# Antibody substitutions against RNA-binding protein 41

Target, RNA-binding protein 41: MVLYLKNLSPRVTERDLVSLFARFQEKKGPPIQFRMMTGRMRGQAFITFPNKEIAWQAFHLINGYKLHGKILVIEFGKNKKHSDLHAASLRSSATENTTKTSGS

Starting Fv, heavy (HC) and light (LC) chains, each numbered sequentially: VH: QVQLVQSGAEVKKPGSSVKVSCKASGGSLRLSAISWVRQAPGQGLEWMGSIKLLLDLINYAQKFQGRVTITADESTSTAYMELSSLRSEDTAVYYCARKYLYGLIHWGQGTLVTVSS VL: DIQMTQSPSSVSASVGDRVTITCRASQGVYKQLNWYQQKPGKAPKLLIYAASSLQSGVPSRFSGSGSGTDFTLTISSLQPEDFATYYCQQSLGPSTFGQGTKVEIK

Co-folded model of the target and the binder:
């Protein structure tokens, strides 16, 4: 699962991205992979996650984060409809030990 | 399913503060992005601020900077919004809402705060 | 903060009408714009996210378009349950809502 980062400050390094996304690294899971772009794709990066659920959580939390004075804009790569991503994200957010509550 | 349950209605005097709670069930508060939105009677929606616990990130709308404090307590799965130096124009329904990906999907029931002498 | 200017402030329409609501941002927000529906006494409901993506469970008569600064919500054939107030919201930085558009019975 690939996230496409845009609007990166020229001051952003790979280390900054590794530090920011480290919280999504599974303890014994495959590594999250980072690719900083150069040339005409300057200010962009690709981040490859080992699975979709972790990528969706990372998008959910990091999209819009201010890094070195510029707001990160995250897009999914060539992927699923956003409605599918919303549904999967809702399931992810509800995986914890929940107490069901009946609303109105 | 994610549920957000807010504290009850409050009546406050001008110059005082109010603290509204928002208890989350279903899902982790640490992985949540909680926003606070208010709506004065007959008026539109007004975004006040948000908290993302995993990032230690709190953002405030410029209008409320200096008067609003947003906090959360992971142990009780509860987010809080405190608004100080209350005025009559702060009379509104205050919502907490969970942002996911792009939008505010899950909303609390709202808390009416009335500010009057 | 990015300002959102929504128009019109109200629309008087009949069932079956096409309704168009516009939103303009004071600066570019990419596609990070959402549309909400709100009925009296209820919390808002997300309709459209990322400018043009339909939220799960929302009827296909609702559509969104635009990017950057100019955005449109369209209801292709108005239904009785669509009489409500609609809000746009930019979600790029500190978020802001448009002032709302009330769609009411003619």
């Amino acid at each position: 699962m690939v996230l496409y980062l845009k609007n990166l400050s020229p001051r952003v390094t790979e280390r900054d991205l590794v530090s920011l996304f480290a919280r999504f690294q599974e303890k014994k899971g495959p590594p999250i992979q980072f690719r900083m772009m150069t040339g005409r794709m300057r200010g962009q990066a690709f981040i490859t996650f080992p699975n979709k659920e972790i990528a969706w959580q990372a998008f959910h939390l990091i999209n819009g984060y201010k890094l070195h004075g510029k707001i990160l804009v995250i897009e999914f790569g060539k992927n699923k409809k956003h409605s599918d991503l919303h549904a999967a994200s809702l399931r992810s957010s509800a995986t914890e030990n929940t107490t069901k509550t009946s609303g109105s | 399913q994610v549920q957000l349950v807010q504290s009850g209605a409050e009546v406050k005097k001008p110059g005082s503060s109010v603290k509204v709670s928002c208890k989350a069930s279903g899902g982790s508060l640490r992985l949540s992005a909680i926003s606070w939105v208010r709506q004065a009677p007959g008026q539109g929606l007004e975004w006040m601020g948000s908290i993302k616990l995993l990032l230690d990130l709190i953002n405030y709308a410029q209008k409320f900077q200096g008067r609003v404090t947003i906090t959360a307590d992971e142990s009780t799965s509860t987010a809080y919004m405190e608004l100080s130096s209350l005025r009559s124009e702060d009379t509104a329904v205050y919502y907490c809402a969970r942002k996911y990906l792009y939008g505010l999907i899950h909303w609390g029931q709202g808390t009416l705060v009335t500010v009057s002498s | 903060d990015i300002q959102m200017t929504q128009s019109p402030s109200s629309v008087s329409a009949s069932v079956g009408d096409r309704v168009t609501i516009t939103c303009r941002a004071s600066q570019g927000v990419y596609k990070q714009l959402n549309w909400y529906q709100q009925k009296p006494g209820k919390a808002p409901k997300l309709l459209i996210y990322a400018a043009s993506s339909l939220q799960s469970g929302v009827p296909s008569r609702f559509s969104g378009s635009g990017s950057g600064t100019d955005f449109t919500l369209t209801i292709s054939s108005l239904q009785p349950e669509d009489f409500a107030t609609y809000y746009c919201q930019q979600s790029l930085g500190p978020s802001t809502f448009g002032q709302g558009t009330k769609v009411e019975i003619k």

Every structure and binding outcome here is a computer prediction, not a measurement.

## HC Ser28Asn and LC Tyr49Glu

Q: Is this variant worth synthesizing for tighter binding?

A: No, it is predicted to bind worse. Ser28 has no steady contact, while Tyr49 rests against target His82. Glutamate removes that ring, a possible cause, though the model cannot place the variant reliably.

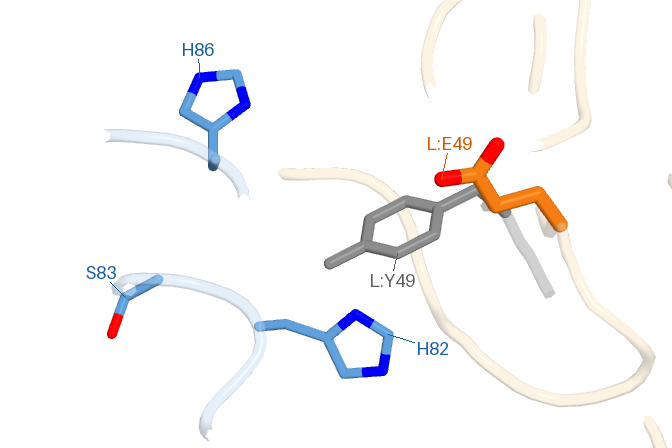
LC Tyr49Glu near target His82 and His86, with the old side chain gray, the new orange and target residues blue. Only one of the repeated predictions is pictured each time, with dashes for its possible hydrogen bonds; the text counts only contacts that most of the models share.

## HC Leu101Ser and LC Gln32Leu

Q: Does this variant hold the target more tightly?

A: Seemingly not; its predicted grip loosens. Leu101 nestles among target Phe59, Phe76, Leu85 and His86, and Gln32 hydrogen-bonds to target Asn63. The pose becomes uncertain, perhaps from lost hydrophobic bulk, the lost bond, or both.

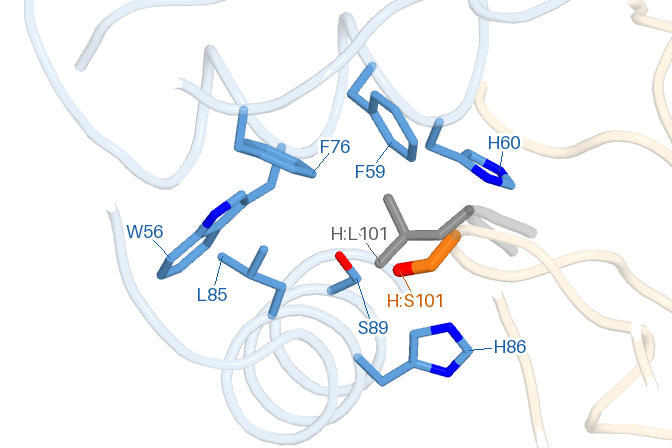
HC Leu101Ser overlaid on the earlier pose, near target Phe59, Phe76 and Leu85.

## LC Gln32Asn

Q: What would you anticipate from this substitution?

A: A predicted improvement. Both amides hydrogen-bond to target Asn63, but asparagine is one carbon shorter and may do so with less flexibility to lose. This becomes the current lead.

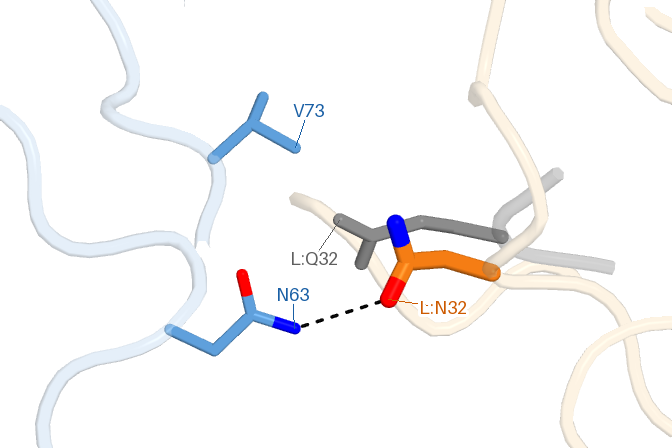
LC Gln32Asn beside target Asn63 and Val73.

## HC Tyr102Arg and LC Leu92Ser

Q: What does this pair do to affinity?

A: It lowers predicted affinity sharply, leaving no dependable pose. In the current lead, Tyr102 lies against target Phe59, and Leu92 against target Ile71 and Val73. Charged and polar replacements probably suit these greasy partners poorly.

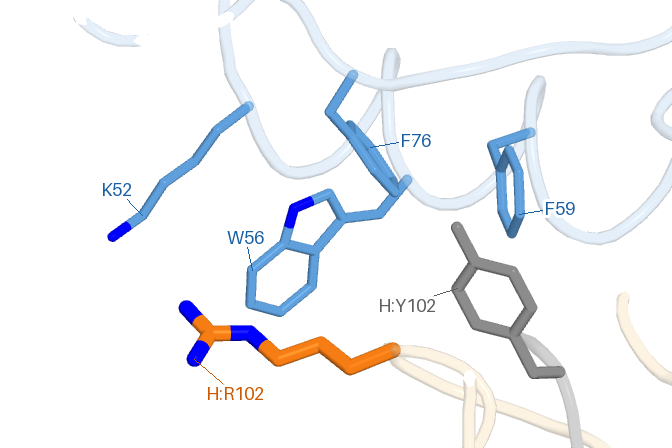
HC Tyr102Arg overlaid on the earlier pose, near target Trp56 and Phe59.

## LC Tyr49Phe and LC Ser56Leu

Q: Is the binder improved by these substitutions?

A: It appears not; predicted binding barely changes. Neither position has a steady contact in the current lead. The pose shifts, with Phe49 meeting target Leu85 and His86 and Leu56 meeting target Leu90, yet these contacts bring no net gain. Neither substitution is kept.

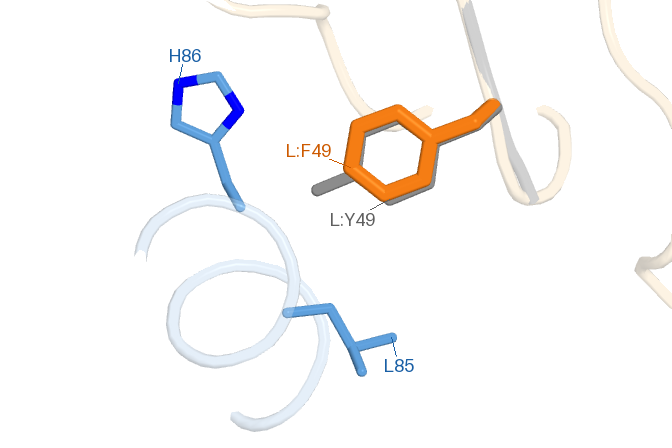
LC Tyr49Phe near target Leu85 and His86, with the old binder overlaid on the new pose.

## HC Lys52Leu and LC Lys31Arg

Q: Does this variant enhance binding?

A: No, it greatly reduces predicted binding, and its placement is unclear. Lys52 lies against target Leu61 and hydrogen-bonds to its backbone, a bond leucine's side chain cannot make. Lys31 has no steady contact, making position 52 the likelier cause.

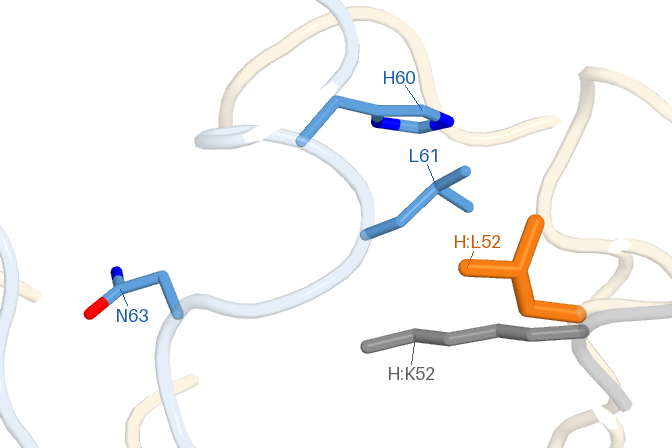
HC Lys52Leu overlaid on the earlier pose, near target Leu61.

## HC Leu54His and HC Tyr102Phe

Q: Would this pair be worth making?

A: No, its predicted binding is weaker. Leu54 fits against target Arg23, Phe24 and Leu61, where histidine may be too polar. Phenylalanine keeps the ring that meets target Phe59 but drops the hydroxyl. With no trustworthy pose, either could be responsible.

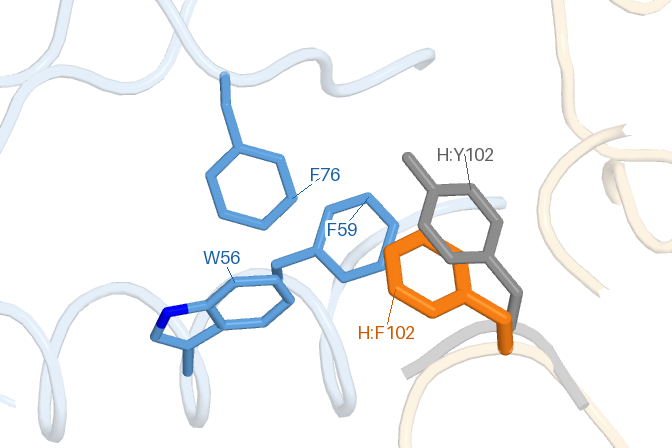
HC Tyr102Phe near target Trp56, Phe59 and Phe76.

## LC Asn32Leu and LC Leu92Ile

Q: Do these substitutions tighten the grip?

A: Seemingly not; the predicted grip loosens greatly and the pose is unresolved. Leucine cannot reproduce Asn32's hydrogen bond to target Asn63. Isoleucine remains hydrophobic but branches closer to the backbone, which may spoil the fit against target Ile71 and Val73.

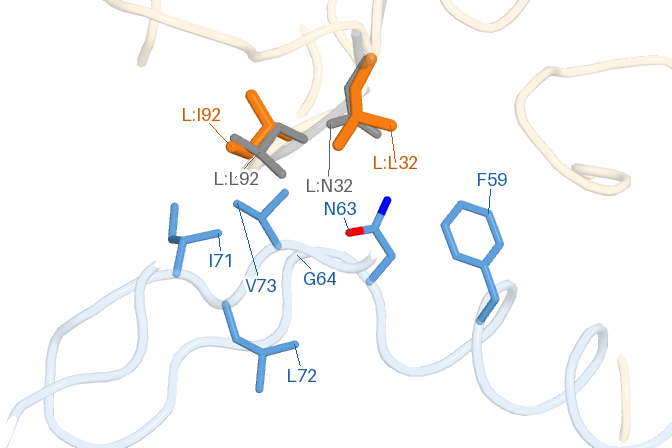
LC Asn32Leu and Leu92Ile overlaid on the earlier pose, near target Asn63, Ile71 and Val73.

## HC Lys52His

Q: What should we expect from histidine here?

A: A steep predicted decline, with no settled pose. This lone substitution shows that position 52 matters. Histidine can donate hydrogen bonds, but it is shorter and mostly uncharged, so it may fail to engage the backbone of target Leu61.

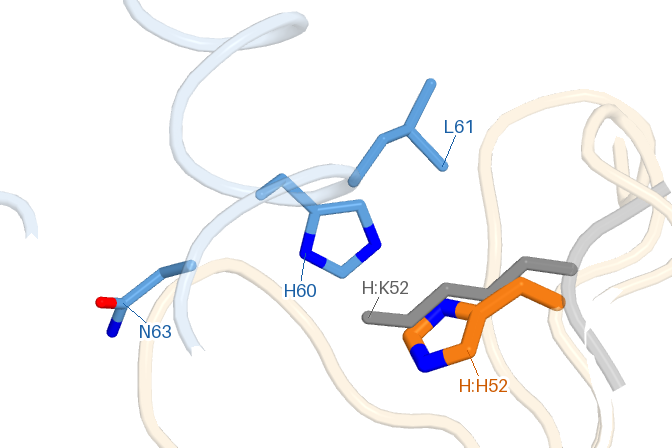
HC Lys52His near target His60, Leu61 and Asn63.

## HC Leu31Asp and HC Tyr100Glu

Q: How does affinity respond to two acidic residues?

A: Predicted affinity falls steeply. Leu31 only brushes target Gln57, His60 and Leu61, and Tyr100 grazes His60. Such light contacts hardly explain the loss of a clear pose, though bringing two charges into the interface may be costly.

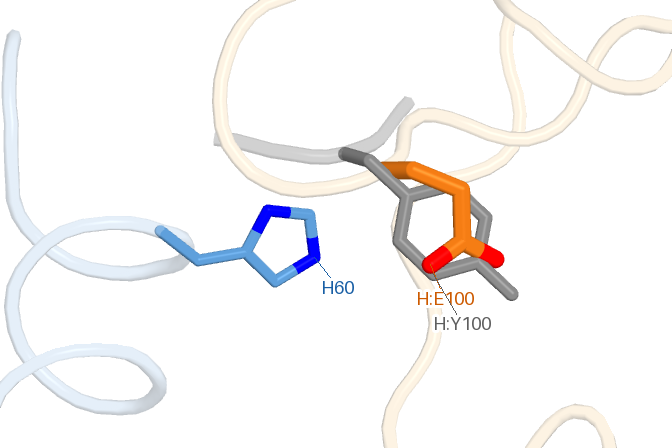
HC Tyr100Glu overlaid on the earlier pose, near target His60.

## HC Lys52Tyr and HC Lys99Tyr

Q: Do two tyrosines improve the binder?

A: It appears not; predicted binding is much worse and the placement uncertain. Lys99 only skims target His60, whereas Lys52 bonds to target Leu61's backbone. A rigid ring may be a poor stand-in for that flexible, charged arm, although Tyr99 could also contribute.

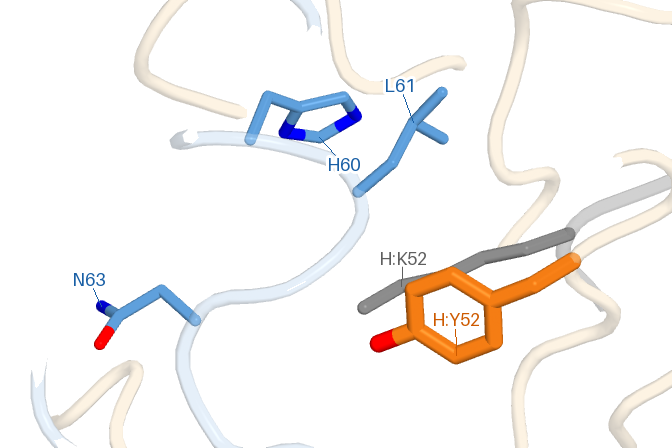
HC Lys52Tyr near target His60, Leu61 and Asn63.

## HC Leu57Ser and LC Leu92Phe

Q: Is binding enhanced by this pair?

A: No, predicted binding drops greatly, and no reliable pose emerges. Serine may be too small to cover target Tyr65 as Leu57 does, while phenylalanine may crowd target Ile71 and Val73.

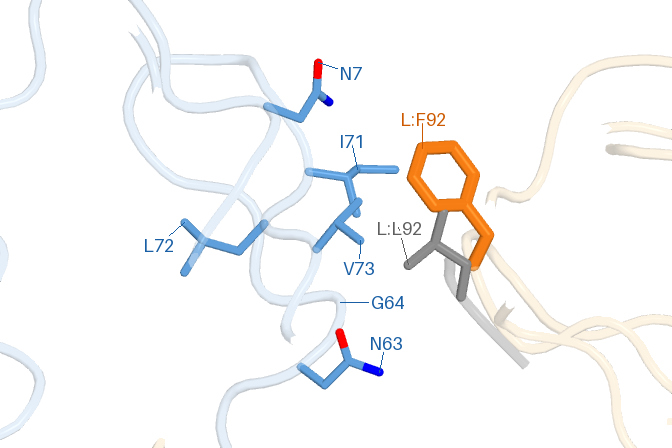
LC Leu92Phe near target Ile71 and Val73.

## LC Ser56Leu

Q: Is this substitution worth synthesizing on its own?

A: Probably not; predicted binding looks about the same. Neither serine nor leucine steadily touches the target here. A backbone hydrogen bond appears between HC Gly26 and target Asn97 without evident benefit, and the current lead stays.

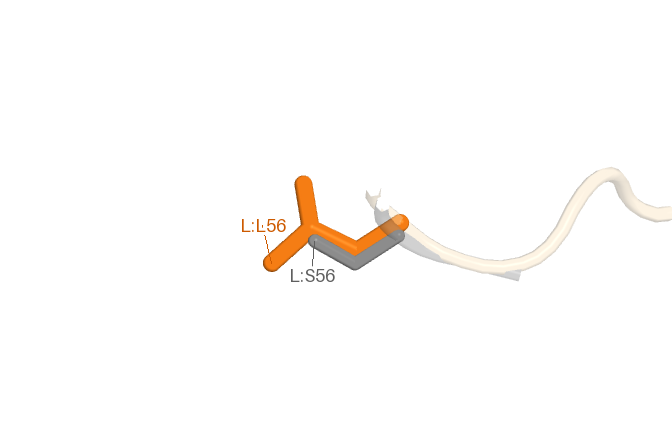
LC Ser56Leu with the old binder overlaid on the new pose, and no target residue close enough to draw.

## HC Leu54Asp and LC Tyr30Thr

Q: Does this variant hold on more firmly?

A: Seemingly not; its predicted hold is far weaker, without a clear pose. Aspartate might pair with target Arg23, but it also puts charge beside target Phe24 and Leu61. Threonine removes the ring that leans on target Val73.

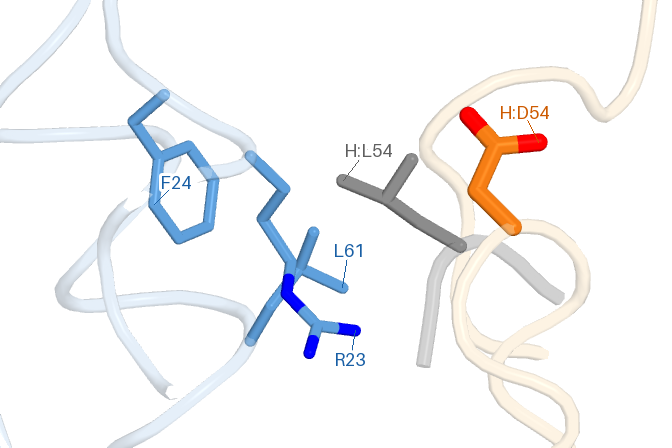
HC Leu54Asp overlaid on the earlier pose, near target Arg23, Phe24 and Leu61.

## HC Tyr102Thr and LC Tyr30Lys

Q: What would you anticipate from replacing these tyrosines?

A: A large predicted decline. Tyr102 covers target Phe59 and Tyr30 covers target Val73. Small threonine and charged lysine plausibly serve those nonpolar partners poorly, though the pose is too uncertain to tell.

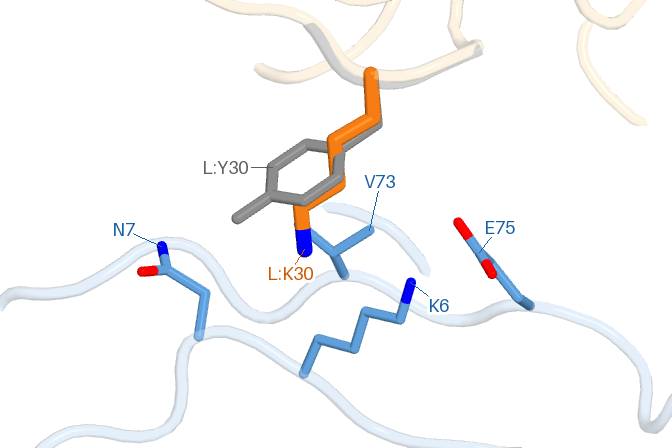
LC Tyr30Lys overlaid on the earlier pose, near target Lys6, Val73 and Glu75.

## HC Ser32Leu and LC Tyr49Phe

Q: What happens to affinity with this pair?

A: Predicted affinity rises. Leu32, like serine before it, only grazes target His60 and Leu61. Phe49 gains a hydrophobic contact with target Leu85 where tyrosine had no steady partner. Since Phe49 brought no gain alongside LC Leu56, it cannot take sole credit. Both substitutions enter the current lead.

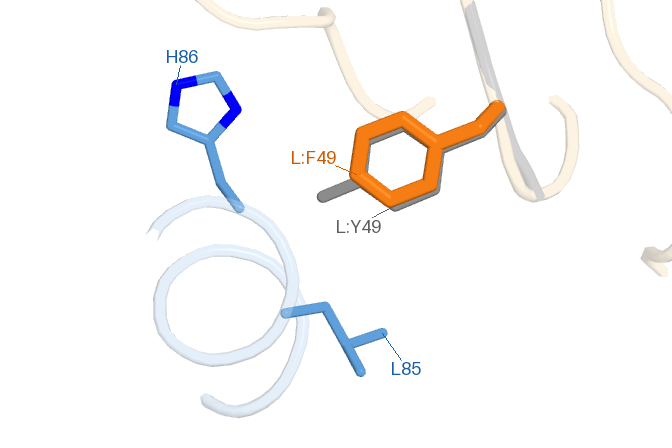
LC Tyr49Phe near target Leu85 and His86, with the old binder overlaid on the new pose.

## HC Tyr102Arg and LC Asn32Gln

Q: Is the binder better with these substitutions?

A: It appears not; predicted binding worsens greatly and the pose is unclear. Arginine again replaces the ring against target Phe59, while glutamine undoes the earlier gain at target Asn63. The starting design tolerates Gln32, so Arg102 seems the larger problem.

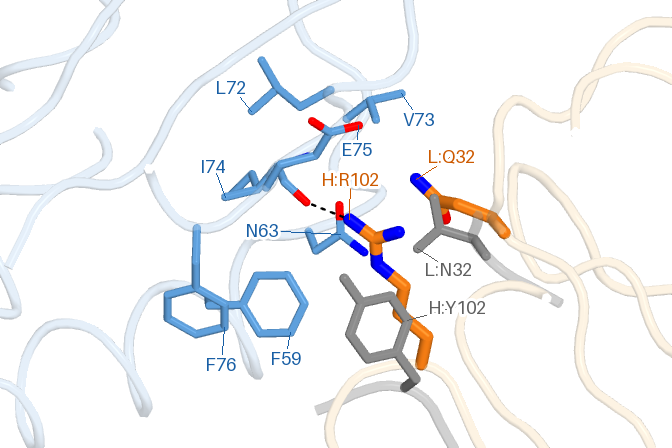
HC Tyr102Arg and LC Asn32Gln near target Phe59 and Asn63.

## HC Ile105Leu and LC Lys31Tyr

Q: Does this variant strengthen binding?

A: Yes, it enhances predicted binding. Neither old residue has a steady contact, but Tyr31 now lies against target Lys81 and Leu105 brushes target Ser92. Elsewhere, HC Leu55 reaches target Tyr65, HC Leu101 meets target Ala88, and HC Tyr100 hydrogen-bonds to Ala88's backbone, while LC Ser53 loses its bond to target His82. The gain may reflect this broader resettling, and both substitutions are kept.

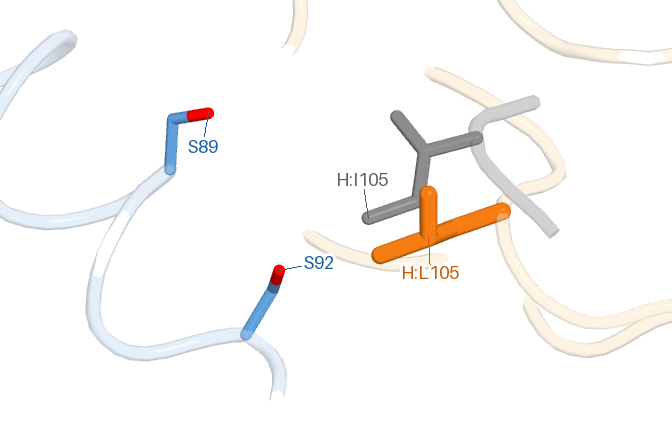
HC Ile105Leu near target Ser89 and Ser92.

## The resulting design

The best design overall combines HC Ser32Leu and Ile105Leu with LC Lys31Tyr, Gln32Asn and Tyr49Phe. It is predicted to bind far better than the start, with a moderately confident interface.

Final sequence: VH: QVQLVQSGAEVKKPGSSVKVSCKASGGSLRLLAISWVRQAPGQGLEWMGSIKLLLDLINYAQKFQGRVTITADESTSTAYMELSSLRSEDTAVYYCARKYLYGLLHWGQGTLVTVSS VL: DIQMTQSPSSVSASVGDRVTITCRASQGVYYNLNWYQQKPGKAPKLLIFAASSLQSGVPSRFSGSGSGTDFTLTISSLQPEDFATYYCQQSLGPSTFGQGTKVEIK

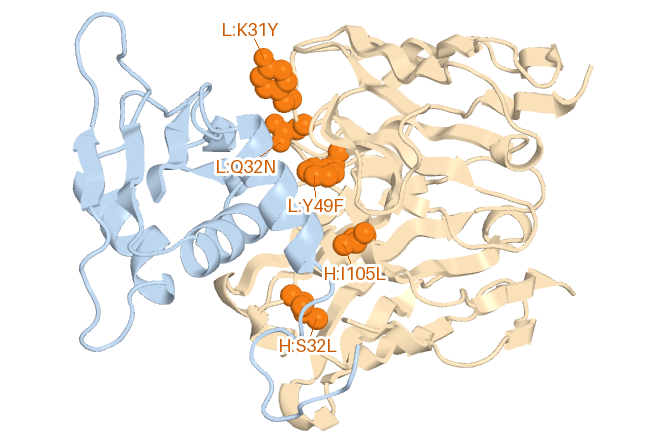
The final complex, with the target pale blue, the binder pale orange and changed side chains as orange spheres.

## What this target wants

The predictions favor two polar anchors, each tested by a single substitution: HC Lys52, reaching the backbone of target Leu61, and a short amide at LC 32, facing target Asn63.

Around them, the modelled interface favors hydrophobic side chains, though that evidence comes from paired substitutions. HC leucines 54, 55 and 57 cover target Arg23, Phe24, Leu61, Ile62 and Tyr65. HC Tyr100, Leu101 and Tyr102 engage target Trp56, Phe59, His60 and Ala88. LC Tyr30 and Leu92 meet target Val73 and Ile71, while rings at LC 31 and 49 add contacts with target Lys81 and Leu85.

The predictions argue against replacing HC Lys52, losing the amide at LC 32, reshaping LC Leu92, or putting small polar or charged residues on the hydrophobic patches. Extra contacts alone do not guarantee a predicted gain.